User: The target is the resolvase HTH domain-containing protein from Roseobacteraceae, possibly only one domain of it, and the binder is a nanobody of 122 residues. Residue numbers simply count along each chain.
Target sequence: MAHAKASADAPRKYRGKKPSFDRQTFNVVQSMLVKKAHTVSAIARETNLSRQAVLRIRDEPEAADAALKRWGM
Starting binder sequence: QVQLAESGGGLVQAGGSLRLSCAASGRTSSLYAMGWFRQAPGKERDFVAGITFFNGNKYYADSVKGRFTITRDNYKNTLYLQMDSLKPEDTAVYYCKGLFYYPEDGSDSEVWGQGTLVTVSS

Structure prediction before any mutation:
Amino acid sequence: MAHAKASADAPRKYRGKKPSFDRQTFNVVQSMLVKKAHTVSAIARETNLSRQAVLRIRDEPEAADAALKRWGM
Amino acid sequence: QVQLAESGGGLVQAGGSLRLSCAASGRTSSLYAMGWFRQAPGKERDFVAGITFFNGNKYYADSVKGRFTITRDNYKNTLYLQMDSLKPEDTAVYYCKGLFYYPEDGSDSEVWGQGTLVTVSS
């Protein structure tokens, strides 16, 4: 359970989990949500994301944006 | 509940300017985005401009880019639409829309204002 901490931690470990989507896809989802043209299901199909990913972007956009930034995405 | 009240519409000559306001009141903490839509006589209601609250990103319909500017006053819960270089084809009833999410029940909702008429004469 406990780990040795002698070596420096990798940058990926401090950055958290890598997002399953890129910045362009995040921006497209945000645009579609604002325009009212699409349901969550339609957005998921158009962006090739799961419904869960679209809901996460809708419901926790700050966390999604921050994760993208941590990964330079 | 959230209520939206638009103001600032009126009659203006082509090339002129107007500034629309939309005051949001009530349970505004659930709002995550707001926007302006317009409906010309005999037409469907069309998107004009919108803003997402978490980052302030702005979105515009192609027909208004460079002429209209959406802004938000964080302290007043008020959305603005500055409309410059107005054209007769901008004539429409302009509606403010708010988007909000209620995390407790997972629902997503929208609310509309009553609309404000903008008439642009040639």
């Amino acid at each position: 359970m406990a780990h040795a901490k002698a070596s420096a931690d990798a940058p990926r470990k401090y950055r958290g989990k890598k997002p399953s989507f890129d910045r362009q896809t995040f921006n497209v989802v945000q645009s579609m949500l604002v325009k009212k043209a699409h349901t969550v299901s339609a957005i998921a199909r158009e962006t090739n994301l799961s419904r869960q990913a679209v809901l996460r972007i809708r419901d926790e956009p700050e966390a999604a944006d921050a994760a993208l930034k941590r990964w330079g995405m | 509940q959230v209520q939206l009240a638009e103001s600032g519409g009126g009659l203006v000559q082509a090339g002129g300017s107007l500034r629309l306001s939309c005051a949001a009141s009530g349970r505004t903490s659930s709002l995550y985005a707001m926007g302006w839509f317009r409906q010309a006589p005999g037409k469907e209601r069309d998107f004009v401009a919108g803003i997402t609250f978490f980052n302030g990103n702005k979105y515009y319909a192609d027909s208004v880019k460079g002429r209209f500017t959406i802004t938000r006053d964080n302290y007043k819960n008020t959305l603005y639409l500055q409309m410059d270089s107005l054209k007769p084809e901008d004539t429409a009833v302009y509606y403010c829309k708010g988007l909000f999410y209620y995390p407790e029940d997972g629902s997503d909702s929208e609310v509309w204002g009553q609309g404000t008429l903008v008439t642009v004469s040639s």
Where does the binder sit?

Reply: Mostly on target helices, with some loop contacts. The site mixes greasy residues (Phe26, Leu33, Val34, Pro61), basic ones (Lys35, Lys36, Arg58) and acidic ones (Asp59, Glu60, Glu62, Asp65). In the binder, Tyr32 in CDR1 lies against target Arg58. Framework Phe47 covers Val34 and Lys35. In CDR2, Thr52 meets Val34, Phe54 covers Phe26, Gln30, Pro61, Glu62 and Asp65, and Tyr59 rests on Ser31 and Val34. In CDR3, Tyr101 contacts Arg58 and Asp59, while Asp108 forms a salt bridge with Arg58. All of this, including every verdict on binding below, is read from computed structures; nothing has been measured.

User: The first trial pairs two mutations, Gly50 to Ile in CDR2 and Glu110 to Gln in CDR3. Where does this variant land relative to the parent?

Reply: Below it, by prediction, so the parent stays as it is. Binder Gly50 only grazes target Val34, and Glu110 has no steady partner. The variant yields no pose reliable enough to show new contacts. One possible reason is that Ile is much bulkier than Gly at a close-fitting spot, but the trial cannot separate the two mutations.

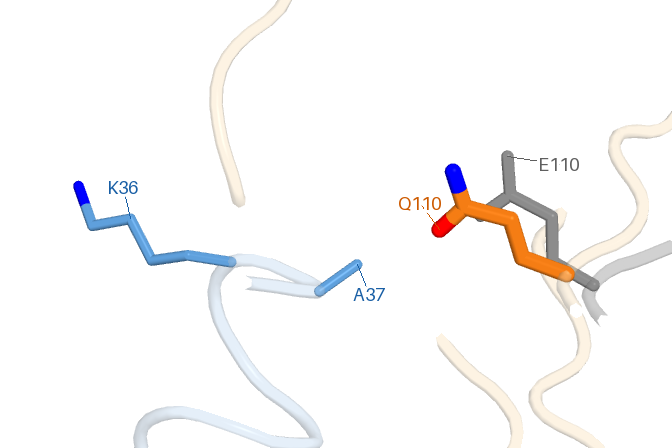
Glu110 to Gln, with target residues Lys36 and Ala37; the old side chain is gray, the new one orange and the target's residues blue. Dashes in these pictures mark polar contacts in a single prediction; some don't hold up in repeat predictions, and the text doesn't count them.

User: Trial 2 puts Leu at position 50 instead, together with Asp108 to Trp in CDR3. If the binder carried both, would its binding to the target get stronger?

Reply: No, it is predicted to weaken, and the parent is kept. In the parent, binder Asp108 pairs its negative charge with the positive charge of target Arg58. Trp is uncharged and cannot replace that salt bridge, which probably contributes to the loss. Leu50 also adds bulk where Gly had a slight contact with Val34, so the blame may be shared. The model gives no trustworthy new contacts.

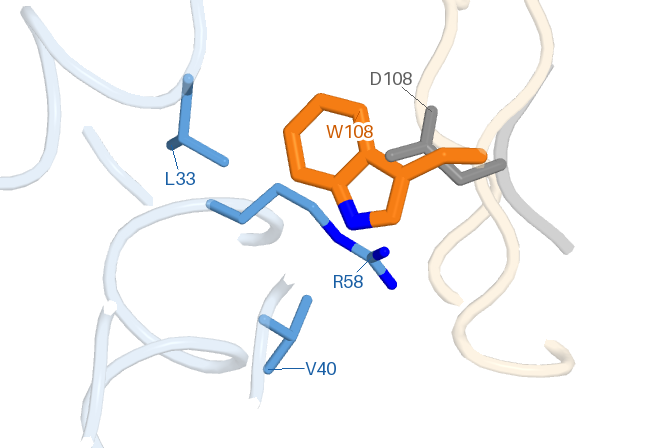
Asp108 to Trp, laid onto the earlier design's pose, with target residues Leu33, Val40 and Arg58.

User: Trial 3 changes two CDR3 positions, Leu99 to Tyr and Asp108 to Leu. How does the pair look for binding?

Reply: Poor; predicted binding deteriorates, and the parent is unchanged. Leu99 makes light contact with target Leu33 and Val34, and Asp108 again supplies the salt bridge to Arg58. Leu at 108 is as unable as Trp to make that charge pair, a plausible reason for the drop. Whether Tyr99 also hurts is unclear, since the variant's placement on the target is uncertain.

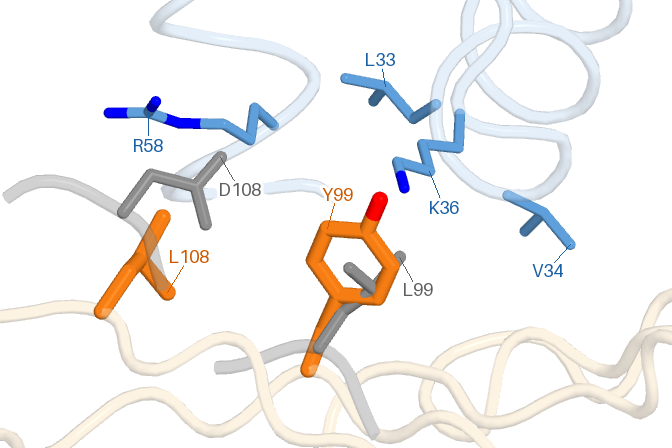
Leu99 to Tyr and Asp108 to Leu, laid onto the earlier design's pose, with target residues Leu33, Val34, Lys36 and Arg58.

User: Trial 4 combines Tyr59 to Ser in CDR2 with Lys97 to Asp in CDR3. Where does it land relative to the parent?

Reply: Below it, according to the model; the parent stands. Binder Tyr59 rests its ring on target Ser31 and Val34, while Lys97 only brushes Val34 and Lys36. Ser is small and has no ring, so lost contact area at 59 is a likely factor. The part played by Asp97 remains open, because the two changes came together and no dependable pose emerges.

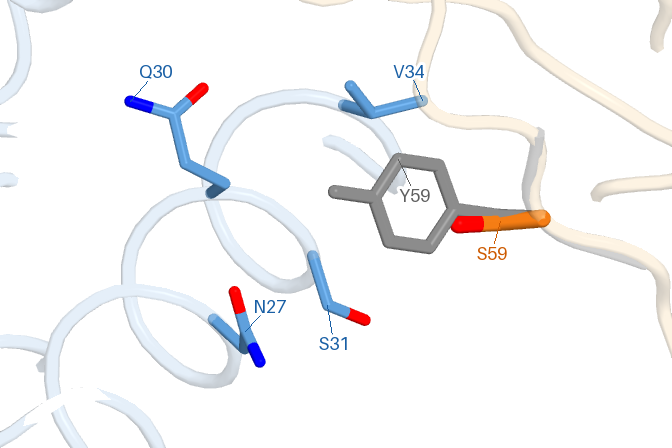
Tyr59 to Ser, laid onto the earlier design's pose, with target residues Asn27, Gln30, Ser31 and Val34.

User: Trial 5 makes Tyr32 to Asp in CDR1 and Phe54 to Leu in CDR2. Would the binding get stronger?

Reply: No, the prediction is weaker binding, and the parent is retained. Tyr32 covers target Arg58, and Phe54 reaches five residues: Phe26, Gln30, Pro61, Glu62 and Asp65. Both mutations remove an aromatic ring, which may cost broad surface contact. The trial does not say which loss matters more, and the replacement contacts cannot be read with confidence.

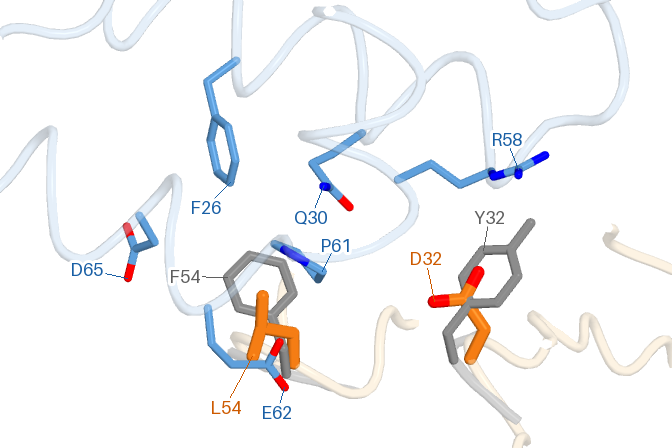
Tyr32 to Asp and Phe54 to Leu, laid onto the earlier design's pose, with target residues Phe26, Gln30, Arg58, Pro61, Glu62 and Asp65.

User: Trial 6 places two Trp residues in CDR3, Leu99 to Trp and Tyr101 to Trp. How do they look for binding?

Reply: Unfavorable: the pair is predicted to bind less well, so the parent carries on. Leu99 lightly touches target Leu33 and Val34, and Tyr101 lies on Arg58 and Asp59. Trp is larger than either original residue, so crowding is possible, but without a settled pose that remains a guess. Neither mutation can be singled out.

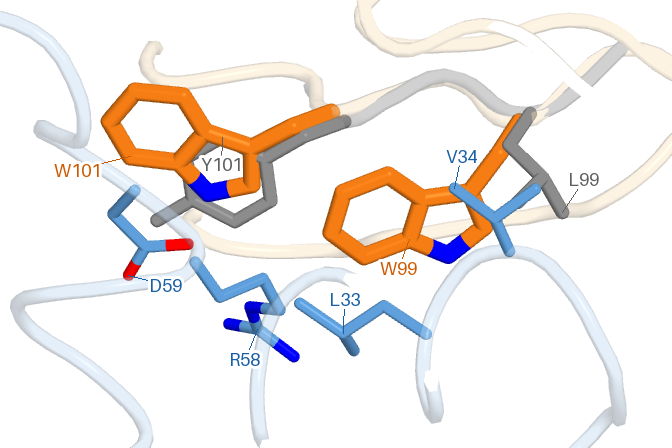
Leu99 to Trp and Tyr101 to Trp, with target residues Leu33, Val34, Arg58 and Asp59.

User: Trial 7 tests Tyr59 to His in CDR2 with Tyr101 to Glu in CDR3. Where does that variant land?

Reply: Below the parent in the predicted ranking, so neither mutation is kept. Tyr59 had covered target Ser31 and Val34; Tyr101 had contacted Arg58 and Asp59. Glu101 brings a negative charge close to acidic Asp59, and like charges repel, which may hurt. His59 could contribute too, and the uncertain pose leaves the question unresolved.

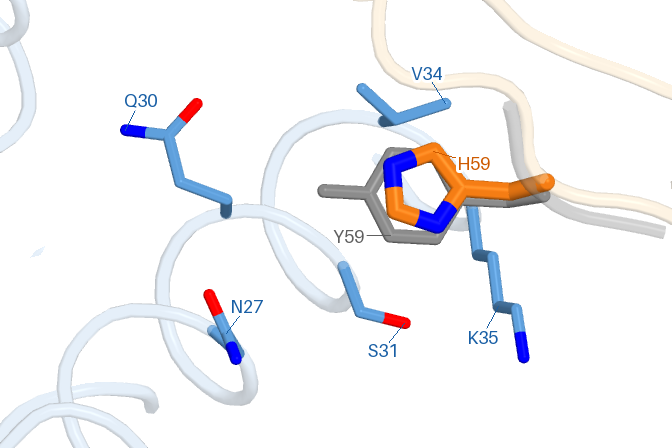
Tyr59 to His, with target residues Asn27, Gln30, Ser31, Val34 and Lys35.

User: Trial 8 makes a single mutation, Tyr101 to Arg. If the binder carried it, would its binding get stronger?

Reply: Yes, it is predicted to get stronger, and Arg101 joins the parent. Tyr101's contacts with target Arg58 and Asp59 give way to a salt bridge between Arg101 and Glu62. Neighboring Tyr102 also gains a hydrogen bond from its backbone to Asp59. The likely benefit is a positive charge facing an acidic patch, and here the gain belongs to one mutation.

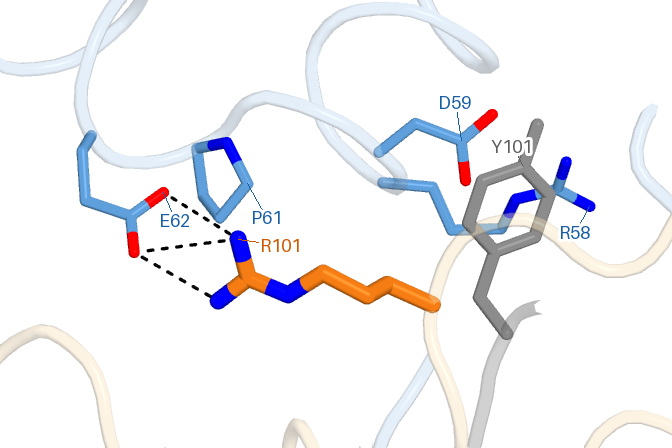
Tyr101 to Arg, with target residues Arg58, Asp59, Pro61 and Glu62.

User: With Arg101 in the parent, trial 9 makes two CDR2 mutations, Phe54 to Tyr and Tyr59 to His. How do they look for binding?

Reply: Poor; the computed ranking falls, and the parent keeps Phe54 and Tyr59. Tyr54 still covers target Phe26, Pro61, Glu62 and Asp65 but loses Gln30. His59 holds on to Val34 but loses Ser31. Thr52 now packs against Val34, without rescuing the variant. The reduced contact at both positions may explain the result, though their shares are unknown.

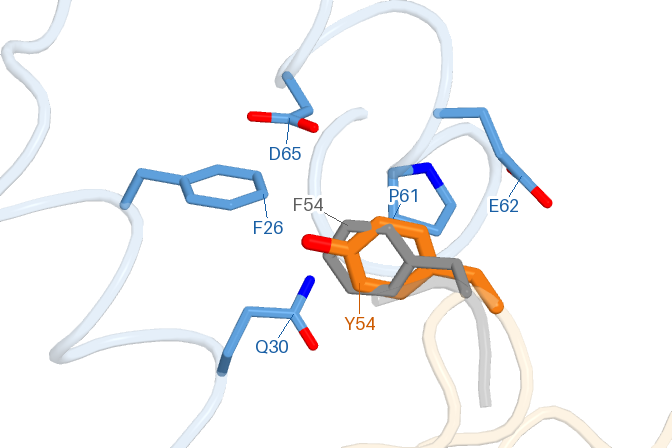
Phe54 to Tyr, with target residues Phe26, Gln30, Pro61, Glu62 and Asp65.

User: Trial 10 changes position 54 alone, Phe54 to Thr. Where does it land relative to the parent?

Reply: Far below it, by prediction; Phe54 stays. The Phe ring spans target Phe26, Gln30, Pro61, Glu62 and Asp65. Thr is small and has no ring, so it probably cannot cover that surface, and the model no longer finds a dependable pose. With no second mutation, the large loss can be assigned to this position.

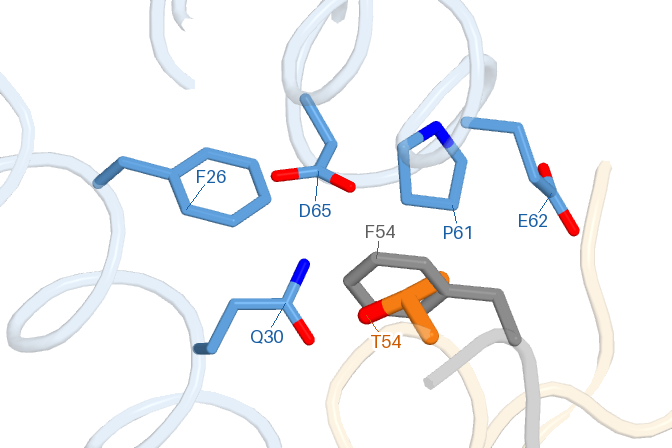
Phe54 to Thr, with target residues Phe26, Gln30, Pro61, Glu62 and Asp65.

User: Trial 11 joins Thr52 to Val in CDR2 with Gly106 to Asp in CDR3. Would binding to the target get stronger?

Reply: Yes, modelled binding improves, and both mutations enter the parent. Yet the contacts hardly account for it. Val52 keeps the same light touch on target Gln30 and Val34 that Thr52 had. Asp106 adds a slight contact with Thr39, where Gly106 had none, while Phe54 loses its contact with Gln30. The credit cannot be divided between the two.

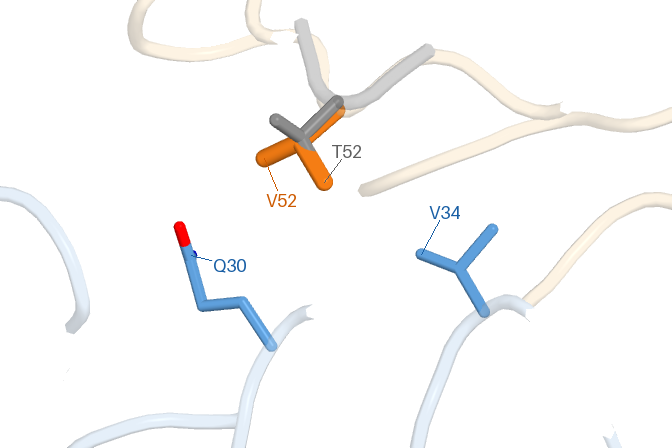
Thr52 to Val, with target residues Gln30 and Val34.

User: Trial 12 starts from that parent and adds Phe54 to Trp in CDR2 and Pro103 to Ala in CDR3. How does the pair look for binding?

Reply: Promising: predicted binding improves, and the parent now holds Trp54 and Ala103. Trp54 keeps the contacts with target Phe26, Pro61, Glu62 and Asp65 and adds a hydrogen bond to Gln30. At 103, Pro's packing on Arg58 is replaced by a hydrogen bond from Ala's backbone to Arg58. Elsewhere, Tyr32 reaches Leu33, the Tyr102 side chain hydrogen-bonds to the backbone of Asp59, and Asp106 packs more firmly on Thr39. The added polar contacts may help, but the pair shares the credit.

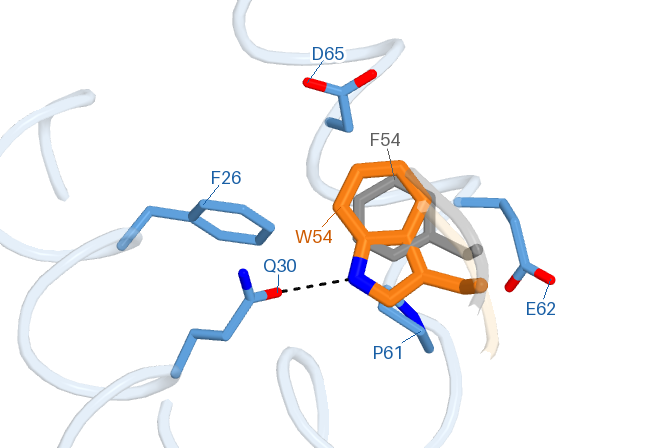
Phe54 to Trp, with target residues Phe26, Gln30, Pro61, Glu62 and Asp65.

User: Trial 13 puts Phe back at 54, Trp54 to Phe, and adds Phe100 to Leu in CDR3. Where does it land?

Reply: On par with the parent, as predicted, so the parent is left alone. Phe54 keeps the packing but loses the hydrogen bond to target Gln30. Asn55 now hydrogen-bonds to Gln30 and Tyr59 packs on it, which may compensate. Leu100 touches Arg58 as lightly as Phe100 did. Arg101 loses its salt bridge with Glu60.

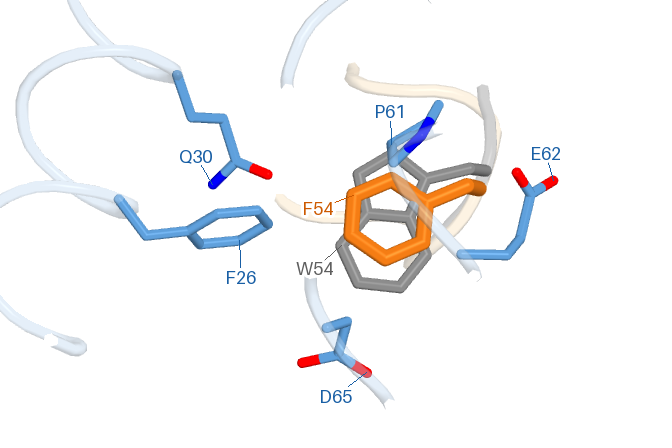
Trp54 to Phe, with target residues Phe26, Gln30, Pro61, Glu62 and Asp65.

User: Trial 14 keeps Trp54 and makes only Phe100 to Leu. Would the binding get stronger?

Reply: No, it is expected to stay about the same, and the parent keeps Phe100. Both side chains only skim target Arg58, so swapping one greasy residue for another changes little there. Arg101 again loses its salt bridge with Glu60, without a clear predicted penalty.

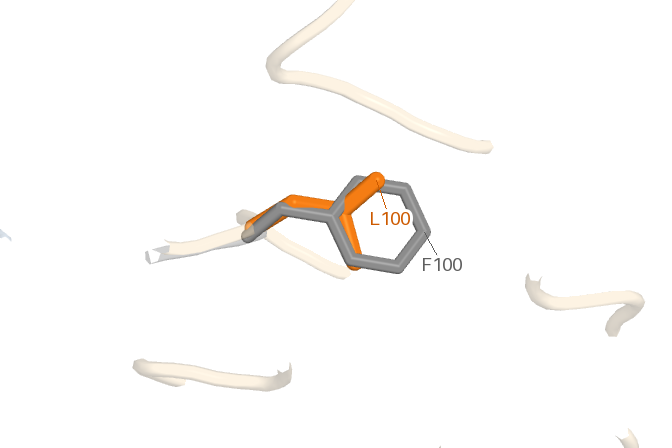
Phe100 to Leu, with no target residue close enough to be drawn.

User: Trial 15 reverses a charge in CDR3, Glu104 to Arg. How does it look for binding?

Reply: Unremarkable, with predicted binding unchanged; Glu104 remains in the parent. Neither Glu nor Arg has a steady target contact at this position, so even a reversed charge seems to have little to act on.

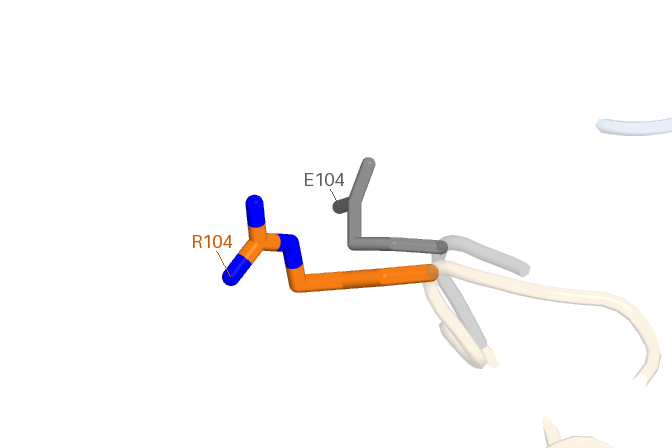
Glu104 to Arg, with no target residue close enough to be drawn.

User: Trial 16 shortens an acidic side chain in CDR3, Glu110 to Asp. Where does it land relative to the parent?

Reply: Level with it in the predictions, so Glu110 stays. Both residues are negatively charged, and neither makes steady contact with the target. The salt bridge between binder Arg101 and target Glu60 disappears in this model, but the ranking barely responds.

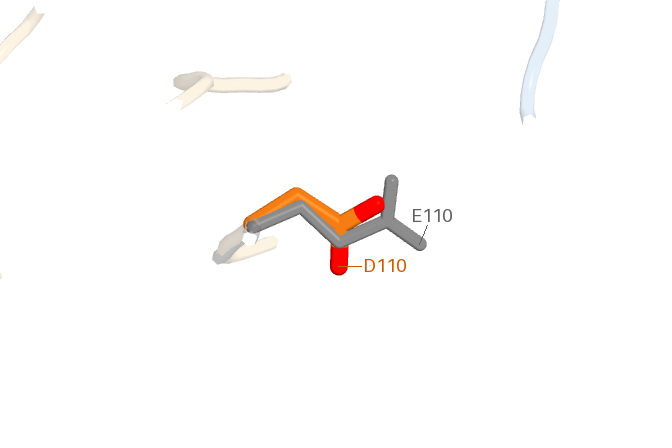
Glu110 to Asp, with no target residue close enough to be drawn.

User: Which design is the overall best, and how does it compare with the start?

Reply: It is the parent left by trial 12, carrying Val52, Trp54, Arg101, Ala103 and Asp106. It is predicted to bind far better than the starting design, with a confident computed interface.
Final binder sequence: QVQLAESGGGLVQAGGSLRLSCAASGRTSSLYAMGWFRQAPGKERDFVAGIVFWNGNKYYADSVKGRFTITRDNYKNTLYLQMDSLKPEDTAVYYCKGLFRYAEDDSDSEVWGQGTLVTVSS

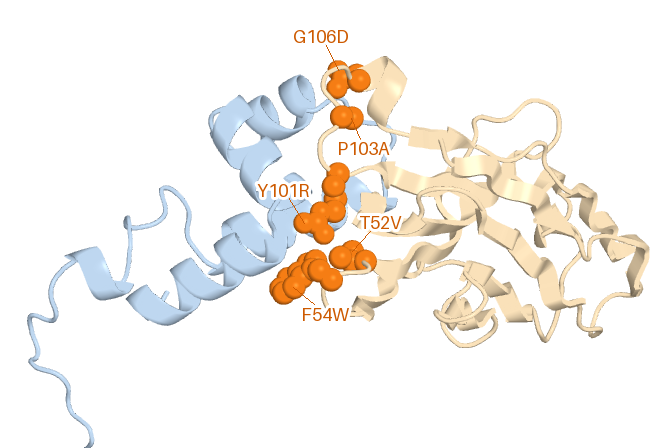
The whole final complex, with the target in pale blue, the binder in pale orange and the side chains that differ from the start as orange spheres.

User: What does this target want from a binder?

Reply: The predictions favor a broad aromatic residue at binder position 54, covering target Phe26, Pro61, Glu62 and Asp65. Thr there is strongly disfavored on its own. Leu and Tyr fell only in pairs, so their individual effects are uncertain. Trp can also hydrogen-bond to Gln30, but its advantage over Phe is unproven.

Position 101 favors a positive charge. In the final model, Arg101 forms salt bridges with Glu60 and Glu62 and a hydrogen bond to the backbone of Asp59. Glu and Trp did poorly there, though always with a partner mutation. The bridge to Glu60 looks dispensable, since several variants lost it at no clear cost.

Tyr is the safer choice at 59, where it reaches Gln30, Ser31, Val34 and Lys35, and at 32, where it meets Gln30, Leu33, Arg58 and Pro61. Ser or His at 59 and Asp at 32 appeared only in weaker pairs. The same caution supports keeping Gly50, Leu99, which packs on Leu33, and Asp108, whose salt bridge with Arg58 appears in the starting model but is not among the final model's main contacts.

Tyr102 and Ala103 add hydrogen bonds around Asp59, Glu60 and Arg58, and Asp106 packs on Thr39. Val52 and Asp106 are favored together, as are Trp54 and Ala103, without proof that each helps alone. Positions 100, 104 and 110 look tolerant of the single mutations tried, so they offer little leverage. The main things to avoid are losing the aromatic cover at 54 and, more tentatively, placing negative charge at 101 against the acidic patch.